Researcher: A tryptophan stands out in this site on the Activator of Hsp90 ATPase 1-like protein from Pseudomonadota. How does the nanobody meet it? Both chains are numbered sequentially.

Target: MEMKTSDSLVSILAPVSKVWKALTVPELVKQWQYGSDLLTTWEVGTPIVFRNEWNGQVLEQKGTVLEFLPESRLKYSLFFPRPDLQDIPEHYFFMTYVLTESDGSSSLLESPRIP

Starting nanobody: QLQLVESGGGLVQAGGSLRLSCTASGRVFTMGWFRQGPGKEREFVASIRWISGGAYYADSVKGRFTISRDNAKNTLYLQMNSLKSEDTAVYYCAKISLLGSFFSGGPTDGVDVWGKGTRVTVSS

In silico complex, binder last:
């Protein structure tokens, strides 16, 4: 099945080191991902989990760290649990972030691939 | 090139309702609505994560506005109820980078693509 992307290229007036921290440090992720708790060691091949509480229910999106190149690139898979979807590889999406820096500012590519 | 086309704006009396639509020409991931009232800066209204349907709202519209999407029609909606005169604005559909918005001094700096806007006027 062909994976489909929804790329966004965004200019950020901050150095890549700050953008990288916002992507990878759980305390910062919580601020821009609407309170999501990020649980990971960032070791390639190991789990990544985003956990939310909504109306007293705990919802976990889980997947695997696929790439982790500090201040440059990260990639992970995630599964959004839904009653109508089985937890099988075909139902996982992939998130890729790529960072480049010029003159103290960052260019961020957000590249989700959706089944 | 992704294009976003809004519709559904118009004149409505205070206390009334209106539904805005935004059709996207390609795949989207995080989408939202912004608005710009007369003499004001463009401000965030609501956003939705396309895959999960998770929705987030500005405090000023919570309980009155509902953001939703129809994946089959590739269309974003904003249902606006209990409209007030301060809701008068041009409403813009947007494809959002949440991380970009986090770093900006204003919420609009994280927007990747803007629609052309649709005007909503709430009369008293």
């Amino acid at each position: 099945m062909e994976m489909k992307t929804s790329d966004s290229l965004v200019s950020i007036l901050a150095p890549v080191s700050k953008v990288w921290k916002a992507l990878t440090v759980p305390e910062l992720v919580k601020q821009w991902q609407y309170g999501s708790d990020l649980l990971t060691t960032w070791e390639v091949g190991t789990p990544i989990v985003f956990r939310n509480e909504w109306n007293g229910q705990v919802l976990e999106q889980k997947g695997t760290v696929l790439e982790f190149l500090p201040e440059s690139r990260l990639k992970y898979s995630l599964f959004f649990p839904r009653p109508d979807l089985q937890d099988i590889p075909e139902h996982y999406f992939f998130m890729t972030y790529v960072l480049t820096e010029s003159d103290g500012s960052s260019s961020l590519l957000e590249s989700p691939r959706i089944p | 090139q992704l294009q976003l086309v809004e519709s559904g704006g118009g004149l409505v009396q205070a206390g009334g309702s209106l539904r805005l639509s935004c059709t996207a020409s390609g795949r989207v991931f995080t989408m939202g609505w912004f608005r710009q009232g007369p003499g004001k800066e463009r401000e965030f209204v609501a956003s939705i994560r396309w895959i999960s349907g998770g929705a987030y709202y500005a405090d000023s519209v919570k309980g009155r506005f509902t953001i939703s999407r129809d994946n089959a029609k590739n269309t974003l909606y904003l249902q606006m109820n209990s409209l007030k005169s301060e809701d008068t604005a041009v409403y813009y559909c947007a494809k959002i980078s949440l991380l970009g918005s986090f770093f900006s001094g204003g919420p609009t700096d994280g927007v990747d693509v803007w629609g052309k806007g649709t005007r909503v006027t709430v009369s008293s």

Modeller: That is target W32, on a helix, touched by binder L98, L99 and F102. Nearby, target Y34 offers another ring, and target S8 offers hydrogen bonds from a strand. All structures and binding effects here are computed, and only experiments could confirm them. Each round modifies the parent, the best design so far.

Researcher: Can you tell me whether G to I at position 54, with F to Y at position 102, improves affinity?

Modeller: Yes, predicted affinity improves, making this the parent. Glycine has no steady contact, whereas isoleucine nestles against target Y34, N52, W54 and L59. Tyrosine keeps phenylalanine's contacts and adds a hydrogen bond to target Q31. Either could help.

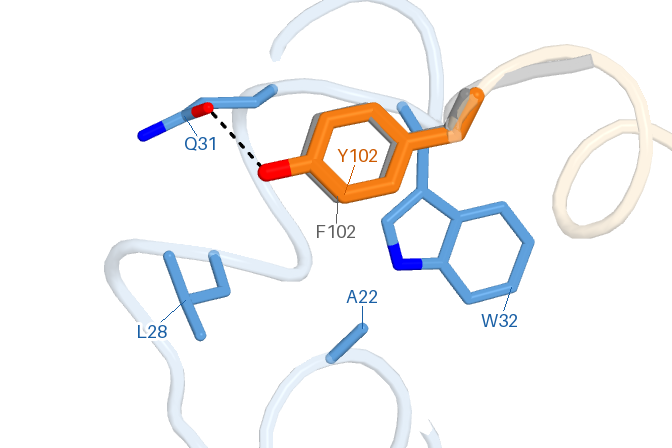
F to Y at position 102, old side chain gray and new orange, with target A22, Q31 and W32 in blue. Throughout, dashed lines are the polar contacts of just the one model drawn; only those that persist from model to model count as bonds in the text.

Researcher: Would I to L at position 48, with Y to R at position 102, be a step backward?

Modeller: Yes, modelled binding worsens, so the parent stays. Either residue at 48 only grazes target Y34. Arginine still bonds to target Q31 and touches W32, but loses packing against A22 and Q31, which may prefer a ring.

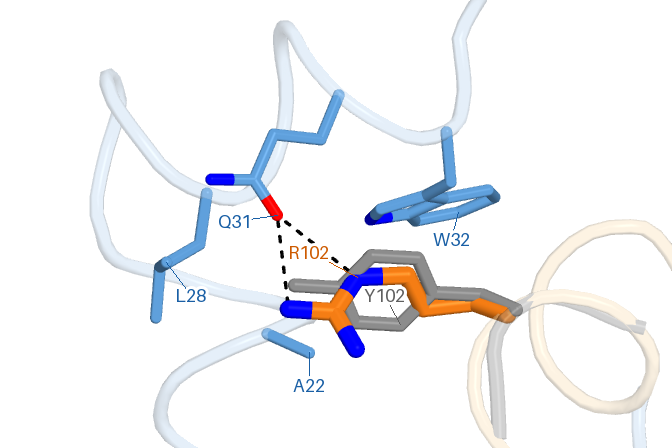
Y to R at position 102, beside target A22, Q31 and W32.

Researcher: Is G to P at position 53, with S to N at position 97, expected to increase affinity?

Modeller: Yes, an increase is expected, and both carry forward. Proline rests against target W54, L59 and F80, where glycine offers little. Asparagine adds a hydrogen bond to target S8 and closer contact with V10, although binder K95 loses its bonds to target S6 and S8.

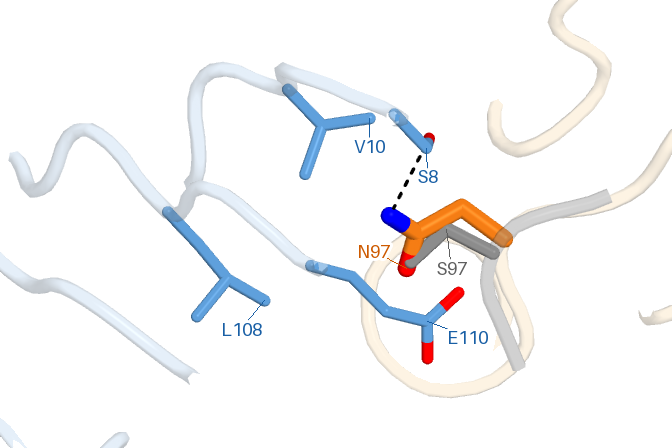
S to N at position 97, beside target S8 and V10.

Researcher: Does I to F at position 51, with L to G at position 98, improve affinity?

Modeller: No, predicted affinity is steady, and neither is kept. Phenylalanine engages target F80 and R82, where isoleucine only brushes F80. Glycine gives up leucine's packing against target W32 and Y34, so gain and loss may cancel.

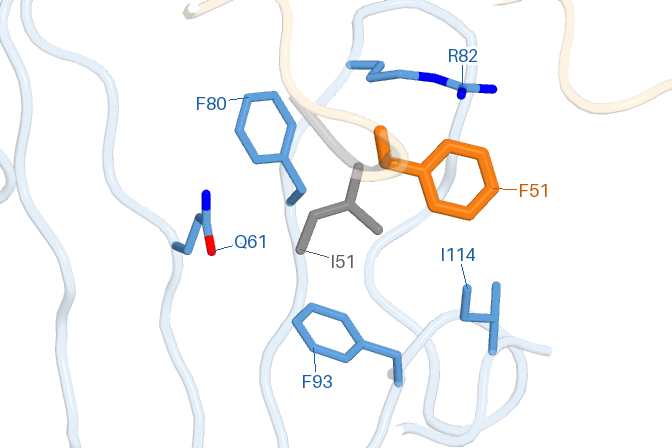
I to F at position 51, near target F80 and R82.

Researcher: Would I to L at position 48, with N to M at position 97, be a step backward?

Modeller: Yes, computed binding worsens. Position 48 loses its backbone hydrogen bond to target Y34. Methionine reaches target L108 and E110 but drops the bond to S8. The extra packing apparently cannot compensate.

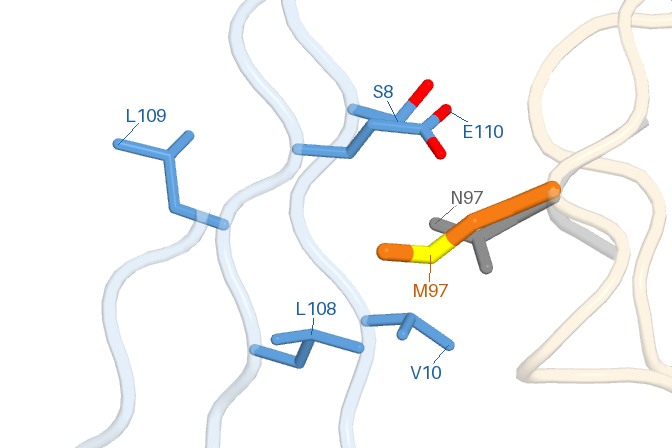
N to M at position 97, among target S8, V10, L108 and E110.

Researcher: Is R to V at position 27, with L to Y at position 99, expected to increase affinity?

Modeller: No, a decrease is expected. Valine still touches target K4 but loses the backbone bond to S6. Tyrosine keeps leucine's partners, target L23, W32 and L108, and reaches Y97 and E110, but its bulk and hydroxyl may suit this greasy pocket poorly.

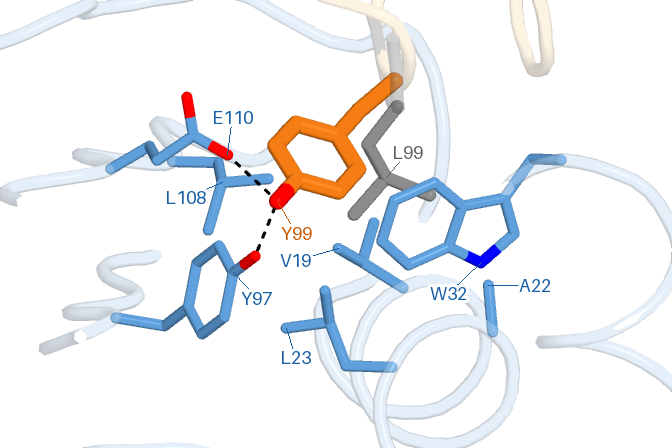
L to Y at position 99, among target L23, W32, Y97 and L108.

Researcher: Does S to L at position 52, with L to N at position 99, improve affinity?

Modeller: No, predicted affinity drops sharply. The variant cannot be placed reliably, so its contacts are unknown. The parent's serine only skims target F80, while its leucine occupies the hydrophobic pocket, making a polar amide there the likelier culprit.

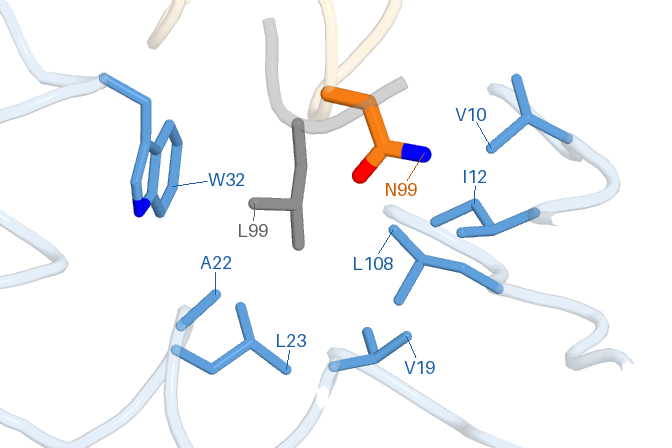
L to N at position 99, overlaid on the parent's pose, with target L23, W32 and L108.

Researcher: Would R to Y at position 27, with I to L at position 54, be a step backward?

Modeller: No, the prediction is more like standing still, and the parent stays. Tyrosine trades the backbone bond to target S6 for packing against S6 and I114. Leucine keeps all of isoleucine's partners, as suits a similar hydrophobic side chain.

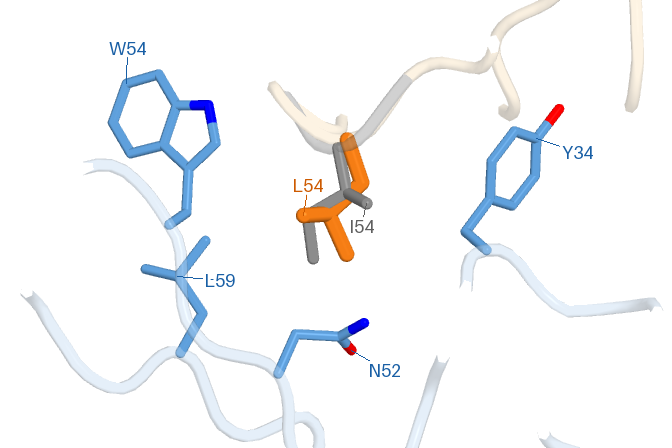
I to L at position 54, among target Y34, N52, W54 and L59.

Researcher: Is R to S at position 49, with N to T at position 97, expected to increase affinity?

Modeller: No change is expected, so neither is kept. Serine loses arginine's hydrogen bond to target Q33 and salt bridge to E110, and threonine retains only target V10. New contacts, including binder K95 bonding to target S6, may compensate.

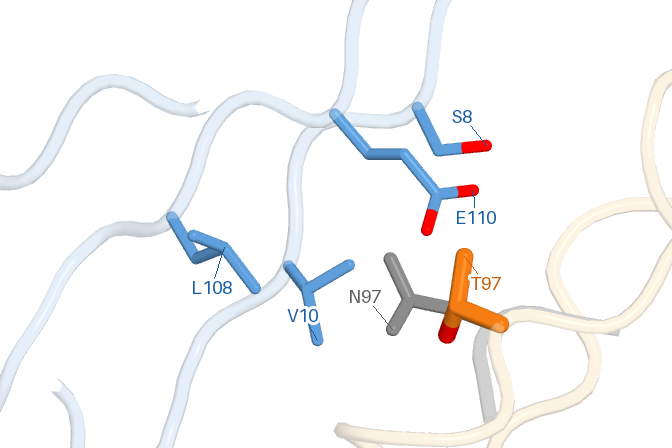
N to T at position 97, beside target S8 and V10.

Researcher: Does R to Y at position 27, with L to Y at position 99, improve affinity?

Modeller: No, modelled affinity drops steeply. Binder Y27 keeps its backbone bond and adds packing. Binder Y99 leaves target L108 for Y97 and Q33, while binder L98 loses target Y34. Since Y27 appears tolerated in another pairing, I suspect Y99 unsettles its neighbours.

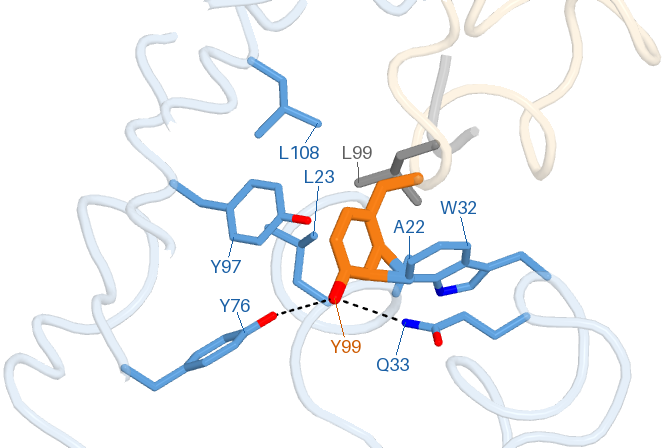
L to Y at position 99, near target W32, Q33 and Y97.

Researcher: Would I to G at position 54, with Y to F at position 102, be a step backward?

Modeller: Yes, predicted binding worsens. Glycine surrenders the packing around target W54, and phenylalanine loses target A22 and the hydrogen bond to Q31. Reversing the first round supports that pair without separating their contributions.

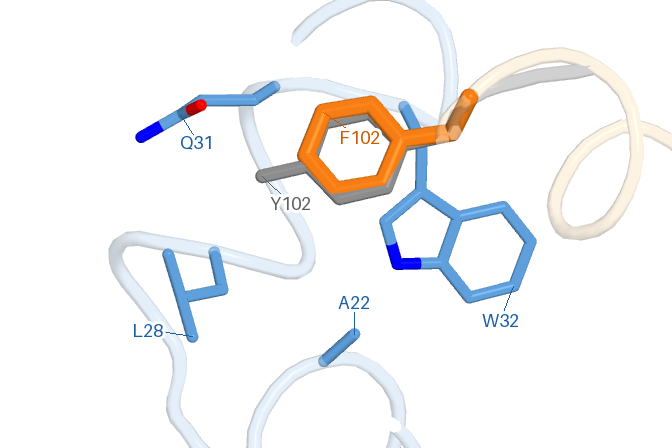
Y to F at position 102, beside target A22, Q31 and W32.

Researcher: Is T to L at position 30, with L to V at position 98, expected to increase affinity?

Modeller: No, a decrease is expected. Position 30 hardly reaches target Y34 either way. Valine keeps target W32 but seems too short to bridge to Y34 as leucine does. Binder N97 also loses its bond to target S8.

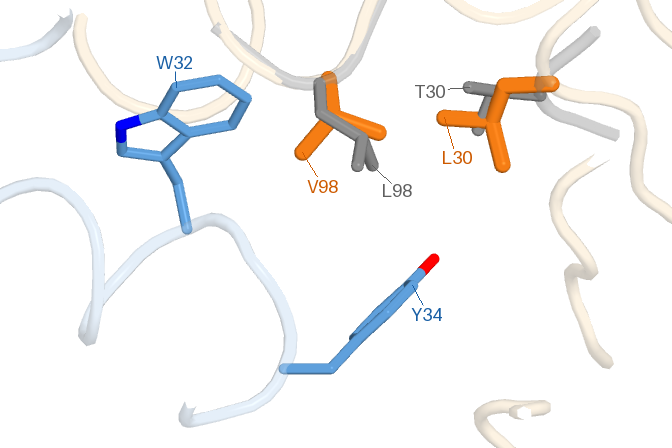
L to V at position 98 and T to L at position 30, with target W32 and Y34.

Researcher: Does I to N at position 54, with D to S at position 109, improve affinity?

Modeller: No, computed affinity drops. Asparagine keeps target Y34 and bonds to N52 but abandons W54 and L59, which probably favor a hydrophobic partner. Position 109 makes no lasting contact before or after.

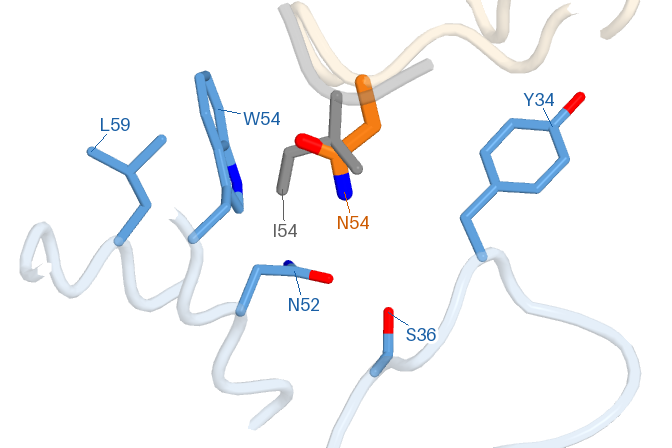
I to N at position 54, among target Y34, N52, W54 and L59.

Researcher: Would K to Y at position 95, with L to F at position 99, be a step backward?

Modeller: Yes, predicted binding worsens greatly. Tyrosine exchanges lysine's bond to the target D7 backbone for one to that of S6. Phenylalanine adds target I12, V19 and A22 to leucine's partners. These contacts don't explain so large a fall.

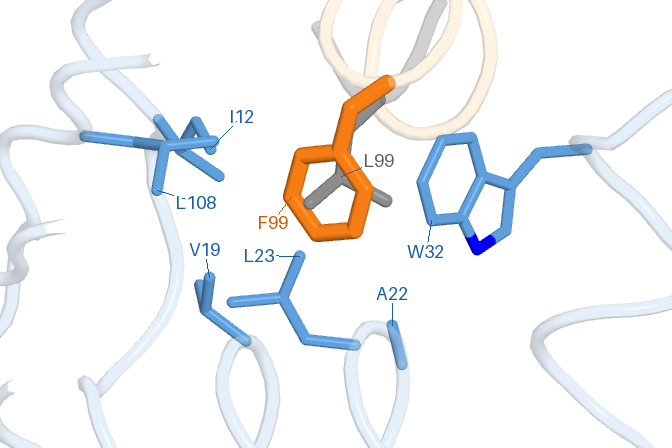
L to F at position 99, among target I12, V19, A22 and W32.

Researcher: Is R to M at position 49, with W to S at position 50, expected to increase affinity?

Modeller: Yes, an increase is expected, and this becomes the parent. Methionine lies against target Q33 and Y34, forgoing arginine's hydrogen bond and salt bridge. Serine largely releases target I114. An uncharged chain may fit better at 49, or removing tryptophan may relieve crowding.

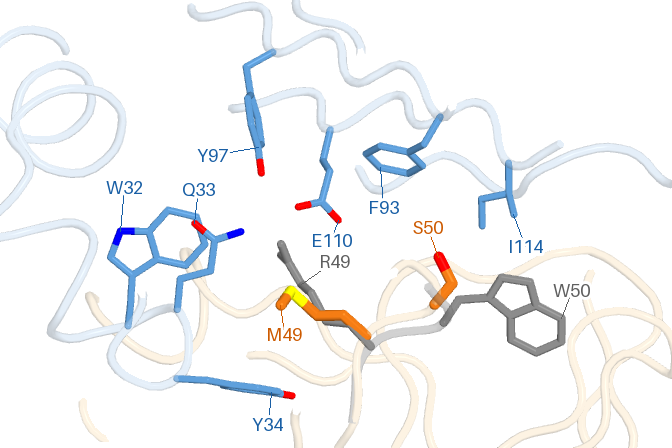
R to M at position 49 and W to S at position 50, with target Q33, Y34, E110 and I114.

Researcher: Does R to S at position 27, with K to N at position 95, improve affinity?

Modeller: No, predicted affinity falls a long way. Serine holds target S6 but loses K4, T5 and I114. Asparagine loses lysine's bonds to target S6 and D7. Both are shorter, which plausibly loosens the grip on this loop.

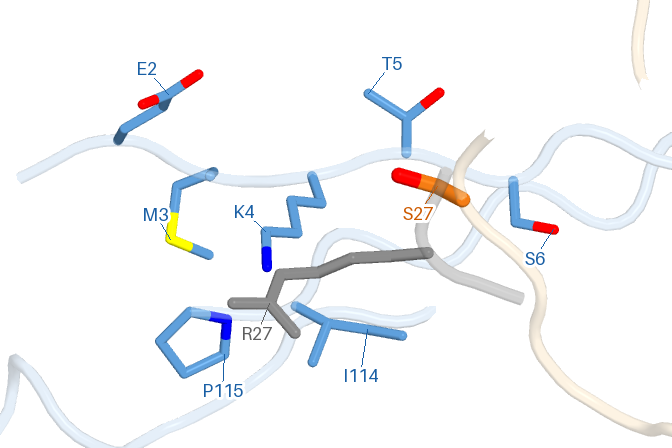
R to S at position 27, near target K4, T5, S6 and I114.

Researcher: Would M to Y at position 49, with D to S at position 112, be a step backward?

Modeller: Yes, modelled binding worsens. Tyrosine keeps methionine's partners and adds a hydrogen bond to target Q33, but serine loses aspartate's bond to target S8. That loss or the ring's bulk could be responsible.

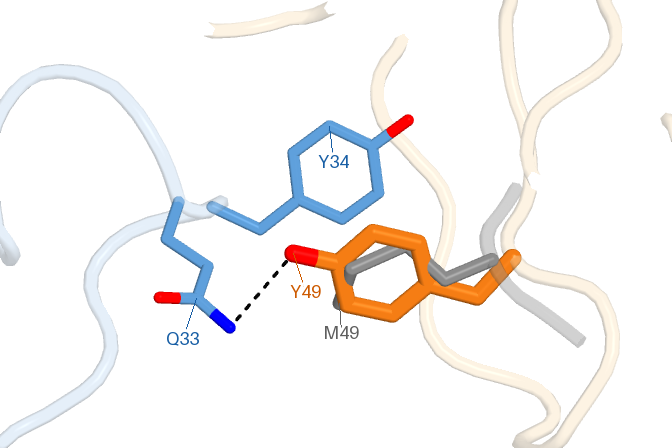
M to Y at position 49, beside target Q33 and Y34.

Researcher: Is K to T at position 95, with L to Y at position 99, expected to increase affinity?

Modeller: No, a large decrease is expected. Threonine loses lysine's hold on target S6 and D7. Tyrosine shifts from target L23 toward V10, Y97 and E110, and binder Y102 loses its bond to target Q31. Both replacements may contribute.

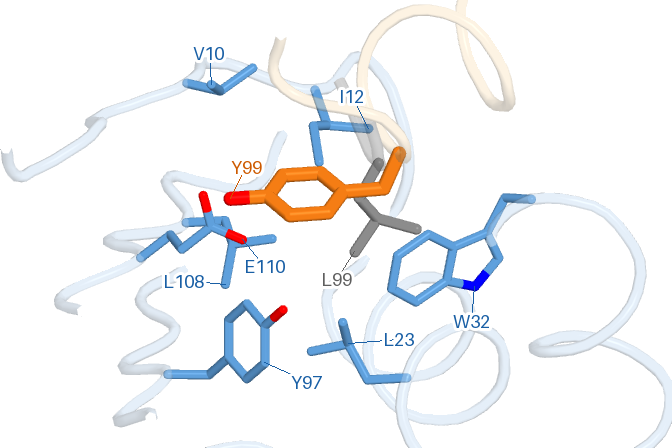
L to Y at position 99, among target V10, L23, W32 and Y97.

Researcher: Which design ranks best overall?

Modeller: The current parent, predicted to bind far better than the start, with a confidently modelled interface. Its replacements are M49, S50, P53, I54, N97 and Y102.

Its sequence: QLQLVESGGGLVQAGGSLRLSCTASGRVFTMGWFRQGPGKEREFVASIMSISPIAYYADSVKGRFTISRDNAKNTLYLQMNSLKSEDTAVYYCAKINLLGSYFSGGPTDGVDVWGKGTRVTVSS

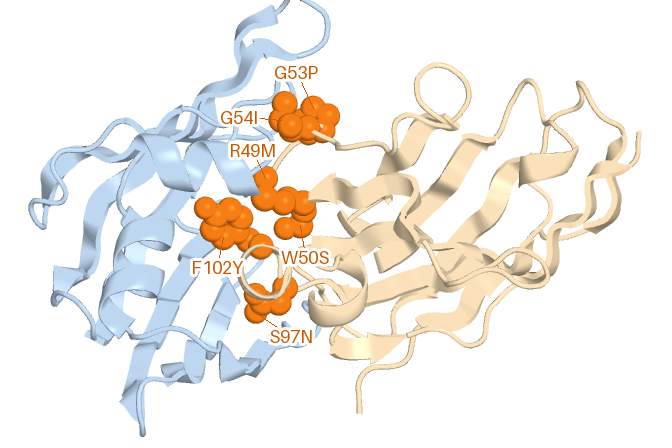
The final complex, target pale blue and binder pale orange, with side chains that differ from the start as orange spheres.

Researcher: What does this target want from a binder?

Modeller: The predictions favor hydrophobic packing beside a set of hydrogen bonds, though paired replacements make each preference an inference. Around target W32, they favor leucines at binder 98 and 99 and tyrosine at 102. Around target Y34 and W54, they favor methionine at binder 49 paired with serine at 50, proline at 53, and isoleucine or leucine at 54.

Along target K4 to S8, binder R27, K95, N97 and D112 supply hydrogen bonds, though tyrosine at 27 and threonine at 97 can be tolerated. Binder F29 covers target F93, M95 and P112, and binder F103 covers the patch around target V19, but neither is varied.

The predictions argue against aromatic or polar residues at binder 99, glycine or asparagine at 54, and giving up lysine at 95. Extra contacts alone are a poor guide, since several larger side chains touch more of the target in designs predicted to bind less well.